# Designing a minibinder against a polymerase nucleotidyl transferase domain

The target was a polymerase nucleotidyl transferase domain-containing protein from Eubacteriales.

Target sequence: MIKEIKKDVSYKLEDEVKSEITKVKNTILDDFNDAYIYIFGSIAKGCYSKVSDIDILVLISIDKSVKEIRQIRHTLEDKIEKLILDREVDLKIYDKDRFYQLSTKPSFESEILDDLIDIRMW

Starting binder sequence: NELTEDEKLDIAFEKAAEKLSPYIKSEDEKSLAKDFFEWARDNYEKKGFSFEEAMEKALKDLEKFVLALAADQ

All structures and binding effects described here were predicted by computation, and none was measured in a laboratory.

## Contacts along the binder's three helices

In round 1, with D6G applied, binding was predicted to be reduced relative to the starting design, which remained the template, the best design so far. Binder Asp6, in helix 1, had rested against target Lys67 and formed a salt bridge with target Arg70. The variant could not be placed reliably on the target. Glycine has no side chain to make these contacts and also tends to destabilize helices.

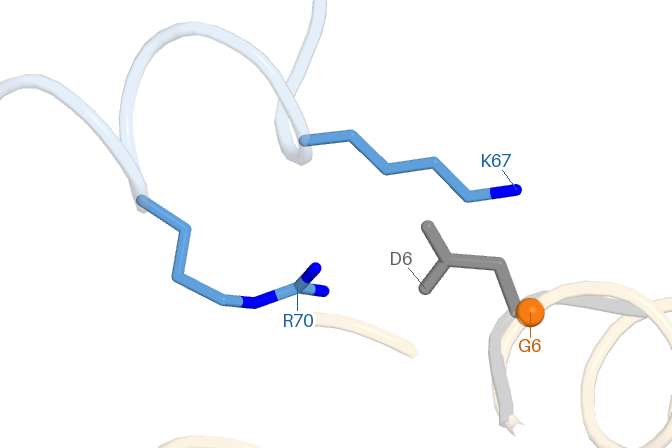
D6G overlaid on the template's pose near target Lys67 and Arg70, with the old side chain in gray, the new residue in orange and target residues in blue. Here and below, any dashes link polar atoms that lie close in one sampled model; the discussion ignores those that don't recur across predictions.

As a variant of the template, F36D in round 2 was a weaker predicted binder. Binder Phe36, in helix 2, had nestled against target Leu102, Ser107 and Phe108. No dependable binding mode emerged for the variant, probably because a carboxylate is costly to bury against a largely nonpolar surface.

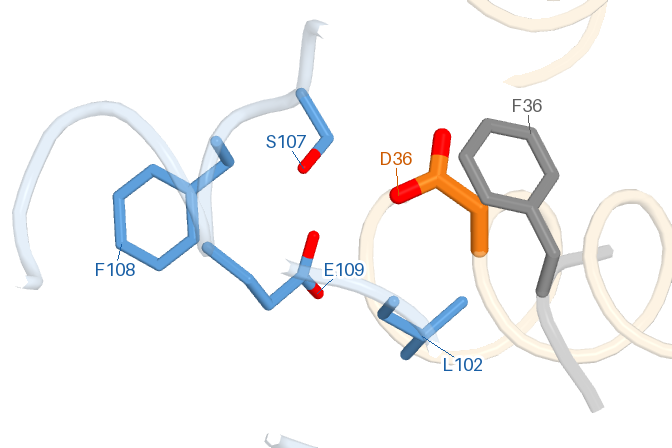
F36D beside target Leu102, Ser107, Phe108 and Glu109.

When A68L was introduced in round 3, the modelled complex was weaker. The methyl group of binder Ala68, in helix 3, had touched target Pro106. Leucine may have been too bulky for this close approach, although the variant's placement was too uncertain to show a clash.

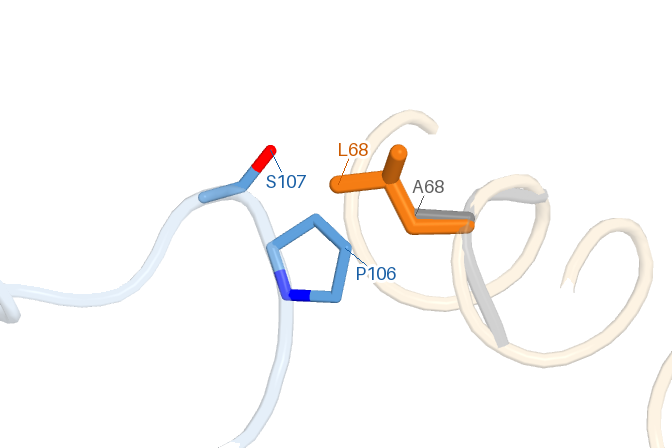
A68L overlaid on the template's pose, with target Pro106 and Ser107.

Carrying D35N in round 4, the binder formed a weaker predicted interaction than the template did. Binder Asp35, in helix 2, had lain against target Val66 and Arg98, forming a salt bridge with the arginine. The variant had no well-defined position on the target. Because asparagine is nearly the same size but neutral, the missing charge was the likely cause.

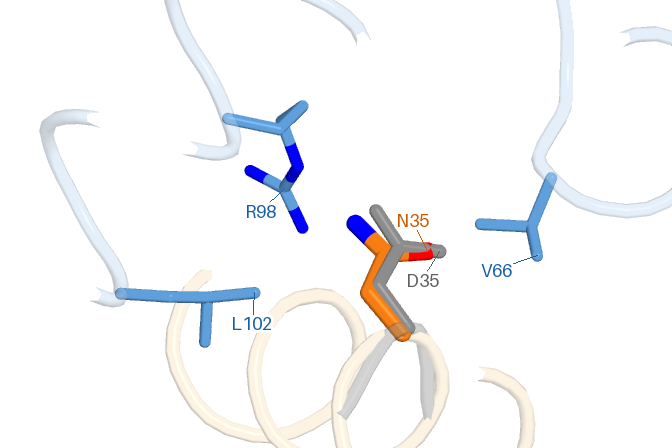
D35N overlaid on the template's pose, with target Val66, Arg98 and Leu102.

Round 5 combined D42E and D72F, and their predicted effect was to weaken the interaction. Binder Asp42, in helix 2, had formed a salt bridge with target Arg70, while Asp72, in the binder's terminal loop, had only grazed target Pro106. The new contacts were uncertain, and the effect of the longer acid could not be separated from that of the added ring.

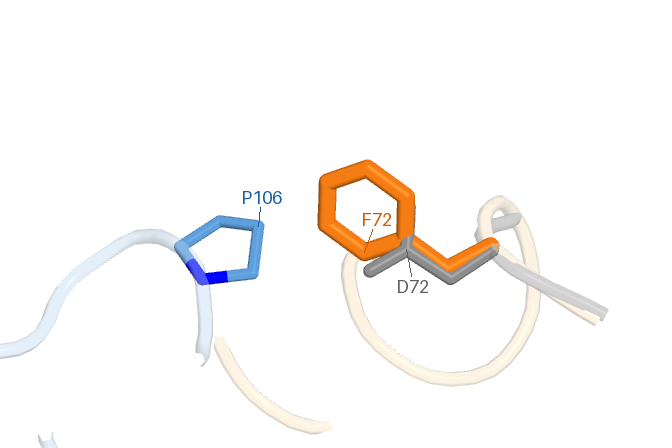
D72F overlaid on the template's pose, with target Pro106.

With F36Y and F65D applied in round 6, binding was expected to be reduced. Both binder phenylalanines had contacted target Leu102, and Phe65, in helix 3, had also reached target Lys105. No reliable complex emerged. Adding a hydroxyl and a charge plausibly disturbed this nonpolar cluster, but neither replacement was tested alone.

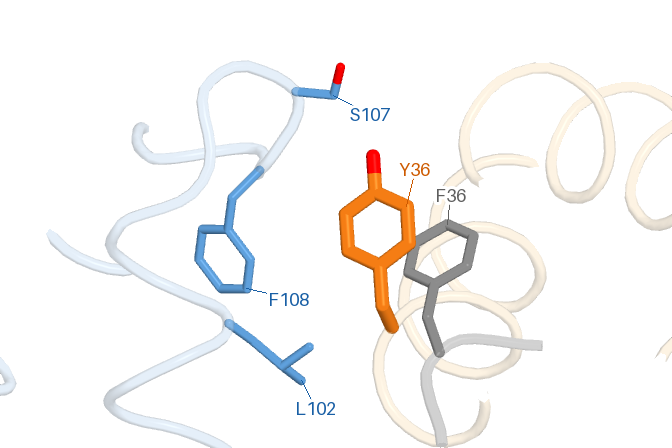
F36Y beside target Leu102, Ser107 and Phe108.

In round 7, the L32D variant was computed to be a weaker binder than the template. Binder Leu32, in helix 2, had made a hydrophobic contact with target Leu102. The variant's orientation was unresolved, but a short, charged side chain seemed a poor substitute in that contact.

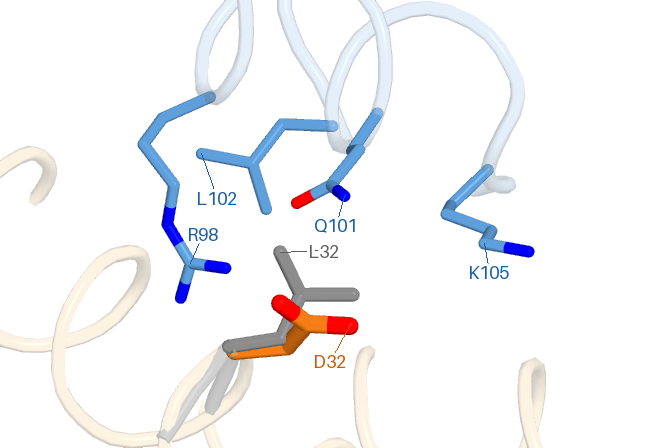
L32D overlaid on the template's pose, with target Arg98, Gln101, Leu102 and Lys105.

When D10H was introduced in round 8, the predicted complex was weaker. Binder Asp10, in helix 1, had formed a salt bridge with target Lys67. Histidine offers a lysine no negative charge, which may explain why the variant found no convincing fit.

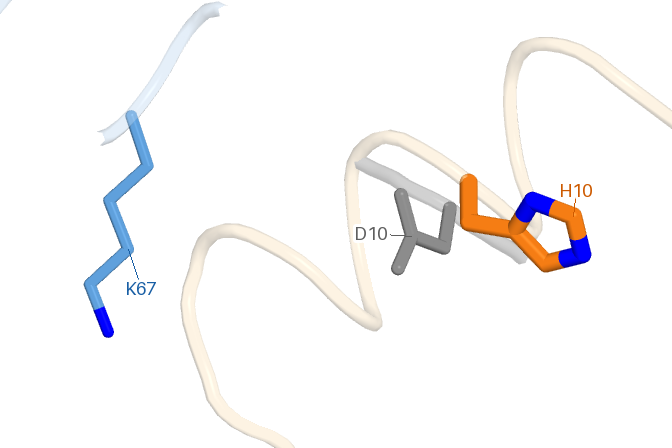
D10H beside target Lys67.

Carrying L32W in round 9, the binder made a weaker modelled interaction than the template, which was still the starting design. Where the indole would sit relative to target Leu102 remained unclear. Together with L32D, this suggested that binder position 32 depended on size and shape as well as hydrophobicity.

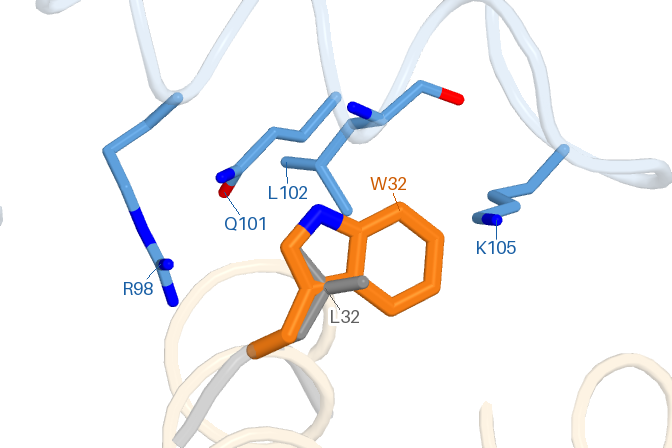
L32W overlaid on the template's pose, with target Arg98, Gln101, Leu102 and Lys105.

## The middle of binder helix 2 and the helix 1 flank

The predicted effect of W39I in round 10 was to strengthen the interaction, and this variant became the template. Binder Trp39 had contacted target Tyr94, Phe99, Leu102 and Phe108. Ile39 kept only Tyr94 from that group and added target Val66. The smaller, branched side chain may have let helix 2 settle more comfortably, a reminder that touching more residues need not mean fitting better.

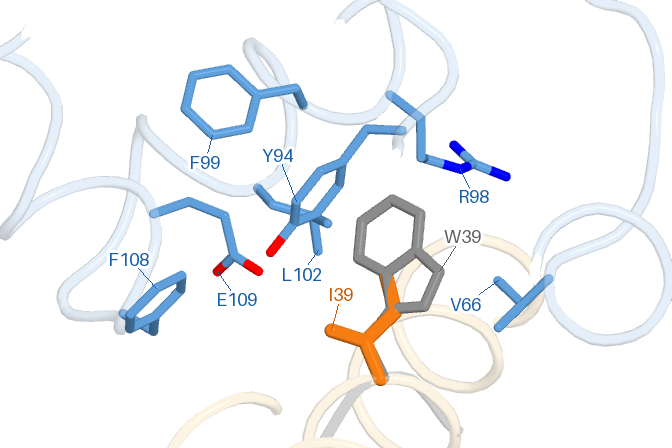
W39I among target Val66, Tyr94, Arg98, Phe99, Leu102, Phe108 and Glu109.

With D6A applied in round 11, predicted binding was greatly reduced. Binder Asp6 had still engaged target Lys67 and Arg70, whereas the variant could not be positioned with any certainty. Alanine favors helices, so backbone flexibility alone now seemed an unlikely explanation for D6G. Loss of the carboxylate fitted both results.

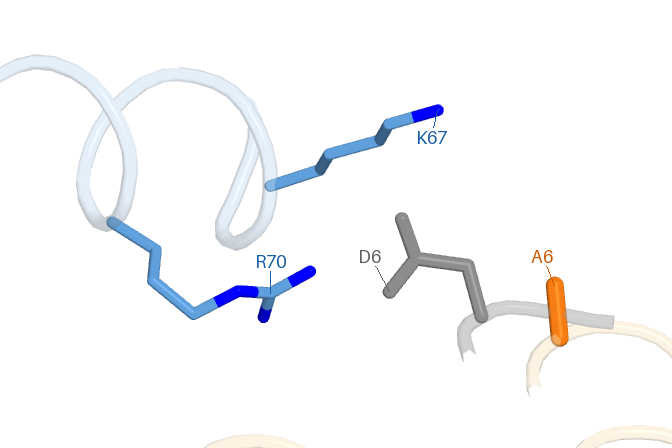
D6A beside target Lys67 and Arg70.

As a variant of the template, F36H in round 12 was a stronger predicted binder, and it was carried forward. By this stage binder Phe36 leaned only on target Leu102. His36 preserved that contact, while binder Asn43 gained packing against target Lys92. Unlike aspartate, histidine retains a flat, usually neutral ring, and its smaller size may have eased the fit farther along the helix.

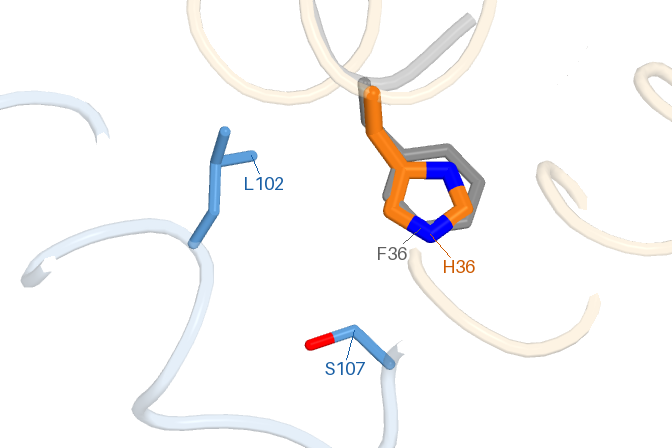
F36H beside target Leu102 and Ser107.

When D10Q and L32H were introduced in round 13, the modelled complex was far weaker. Binder Asp10 had paired with target Lys67, and binder Leu32 had by now spread across target Arg98, Gln101 and Leu102. The variant had no trustworthy binding geometry. The lost charge, the lost aliphatic surface or both could have been responsible.

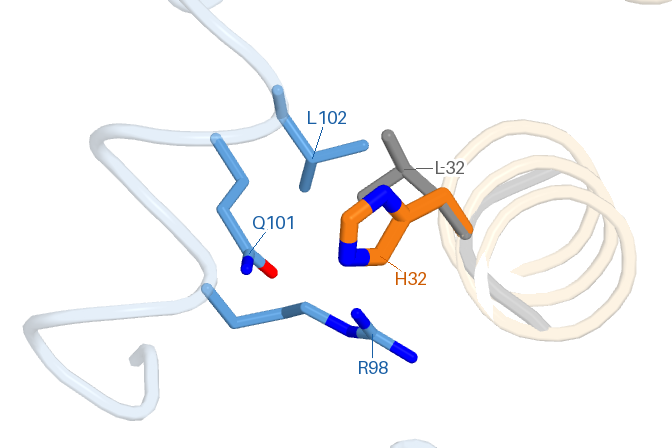
L32H overlaid on the template's pose, with target Arg98, Gln101 and Leu102.

Carrying E38L in round 14, the binder formed a weaker predicted interaction than the template did. Binder Glu38, in helix 2, had touched target Val66 and formed a salt bridge with target Lys67. Leu38 kept only the valine contact, and binder Asn43 lost its packing against target Lys92. Either loss may have contributed.

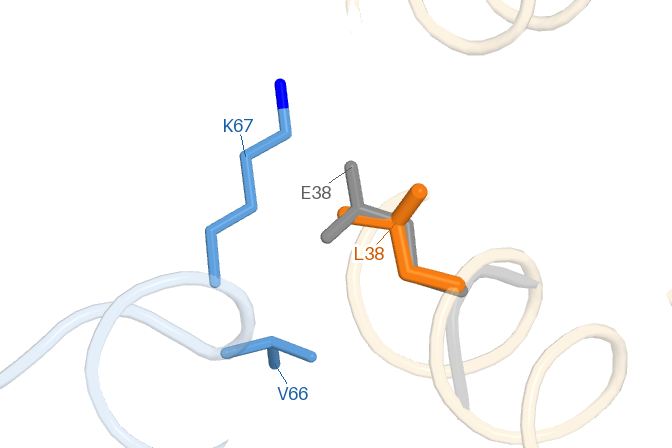
E38L beside target Val66 and Lys67.

In round 15, the computed effect of D6F was to weaken the interaction severely. Binder Phe6 lay against target Arg70 but could not replace the salt bridge. Binder Glu38 also lost its contacts with target Val66 and Lys67, and binder Asn43 its packing with target Lys92. A new salt bridge from binder Asp42 to target Arg73 did not compensate. Like glycine and alanine, phenylalanine pointed to a need for the acid at position 6.

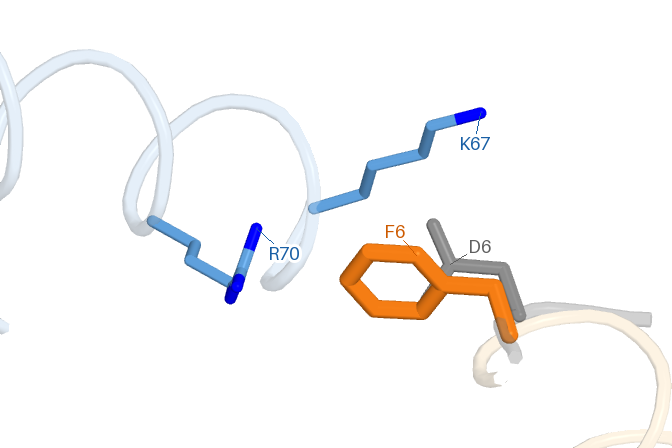
D6F beside target Lys67 and Arg70.

## The end of binder helix 2 and the adjoining binding face

With K47D applied in round 16, binding was predicted to be enhanced, and the replacement joined the template. Neither Lys47 nor Asp47, at the end of binder helix 2, made a persistent target contact, so direct contacts did not explain the gain. One possibility was that a more negative binder better suited the target's many nearby lysines and arginines.

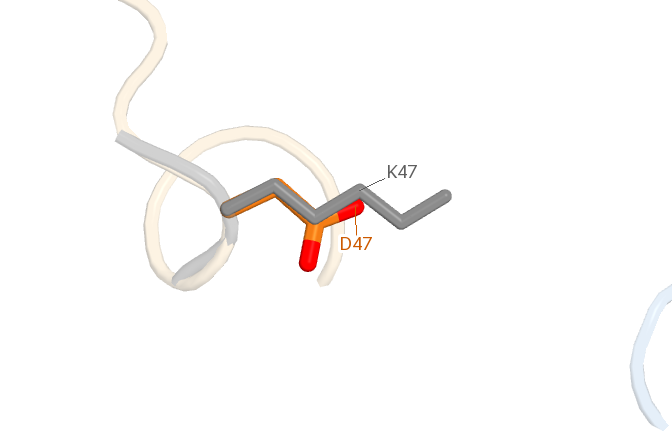
K47D, with no target residue close enough to be drawn.

In round 17, the variant with K46Q and L69M was a stronger predicted binder and became the template. Binder Lys46 had formed salt bridges with target Glu77 and Asp90, but sat close to the positive charges of target Arg73 and Lys92. Neutral Gln46 rested against Arg73, hydrogen-bonded to Asp90 and Lys92, and kept a hydrogen bond to the backbone of target Leu91.

In helix 3, binder Met69 contacted target Lys105 as leucine had, and binder Phe65 regained contact with target Leu102. Binder Asp47, however, now lay near the like charge of target Asp90. Relief of repulsion at position 46 was a plausible source of the gain, but neither replacement could be credited separately.

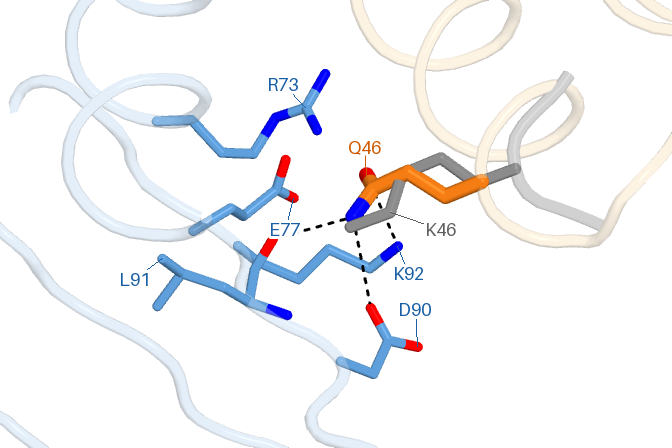
K46Q among target Arg73, Glu77, Asp90, Leu91 and Lys92.

When L32D was introduced into this template in round 18, the predicted complex was far weaker. Binder Asp32 hydrogen-bonded to target Gln101 but gave up leucine's packing against target Arg98, Gln101 and Leu102. The binder also lost the Ser31 hydrogen bond to target Arg98, the Glu38 salt bridge to target Lys67 and the Met69 contact with target Lys105. Such widespread losses suggested that Leu32 helped seat the whole interface.

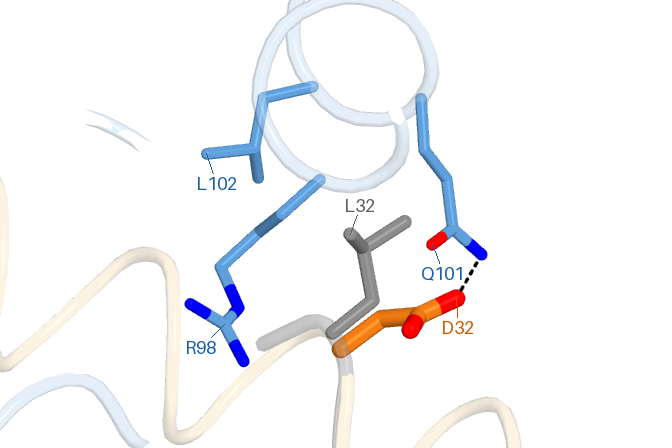
L32D beside target Arg98, Gln101 and Leu102.

Carrying E38L in round 19, the binder formed a predicted interaction that roughly matched the template's, and the replacement was not kept. The salt bridge was lost again, but binder Leu38 now lay against both target Val66 and Lys67, and binder Asn43 kept its packing. These differences from round 14 may explain why the same replacement was tolerated in a new background.

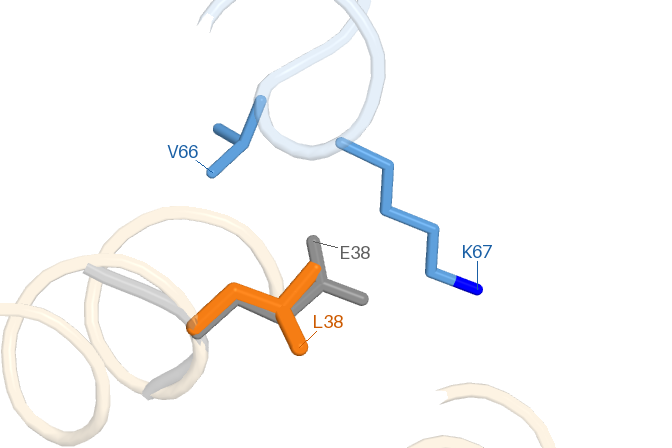
E38L beside target Val66 and Lys67.

## The interface as a whole

The best design was the template from round 17, carrying F36H, W39I, K46Q, K47D and L69M. It was predicted to bind far better than the starting design, and its interface was modelled with confidence.

Final binder sequence: NELTEDEKLDIAFEKAAEKLSPYIKSEDEKSLAKDHFEIARDNYEQDGFSFEEAMEKALKDLEKFVLAMAADQ

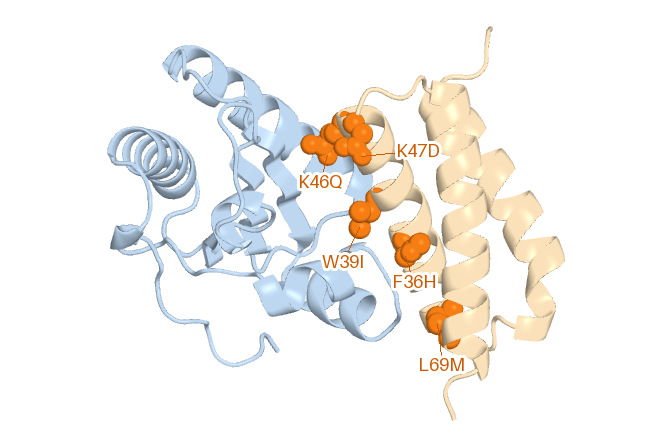
The final complex, with the target in pale blue, the binder in pale orange and side chains that differ from the start as orange spheres.

The predictions favored a binder that met the target's basic residues with acids: Asp6 and Asp42 opposite target Arg70, Asp10 and Glu38 opposite target Lys67, and Asp35 opposite target Arg98. The evidence was strongest for Asp6, whereas the value of Glu38 depended on the background, and Asp42 was never changed alone.

For packing, they favored side chains of moderate size: binder Leu32 and the small ring of His36 against target Leu102, and binder Ile39 against target Val66 and Tyr94. Binder Phe65 and Met69 covered target Lys105. At the end of helix 2, the preferred binder had an acid at position 47 and, on the evidence of a paired replacement, a neutral hydrogen-bonding side chain at position 46, where the target's charges were mixed.

The predictions argued against removing the acids at binder positions 6, 10 and 35, placing a carboxylate at position 32 or 36, and adding bulk with tryptophan at position 32 or leucine at position 68.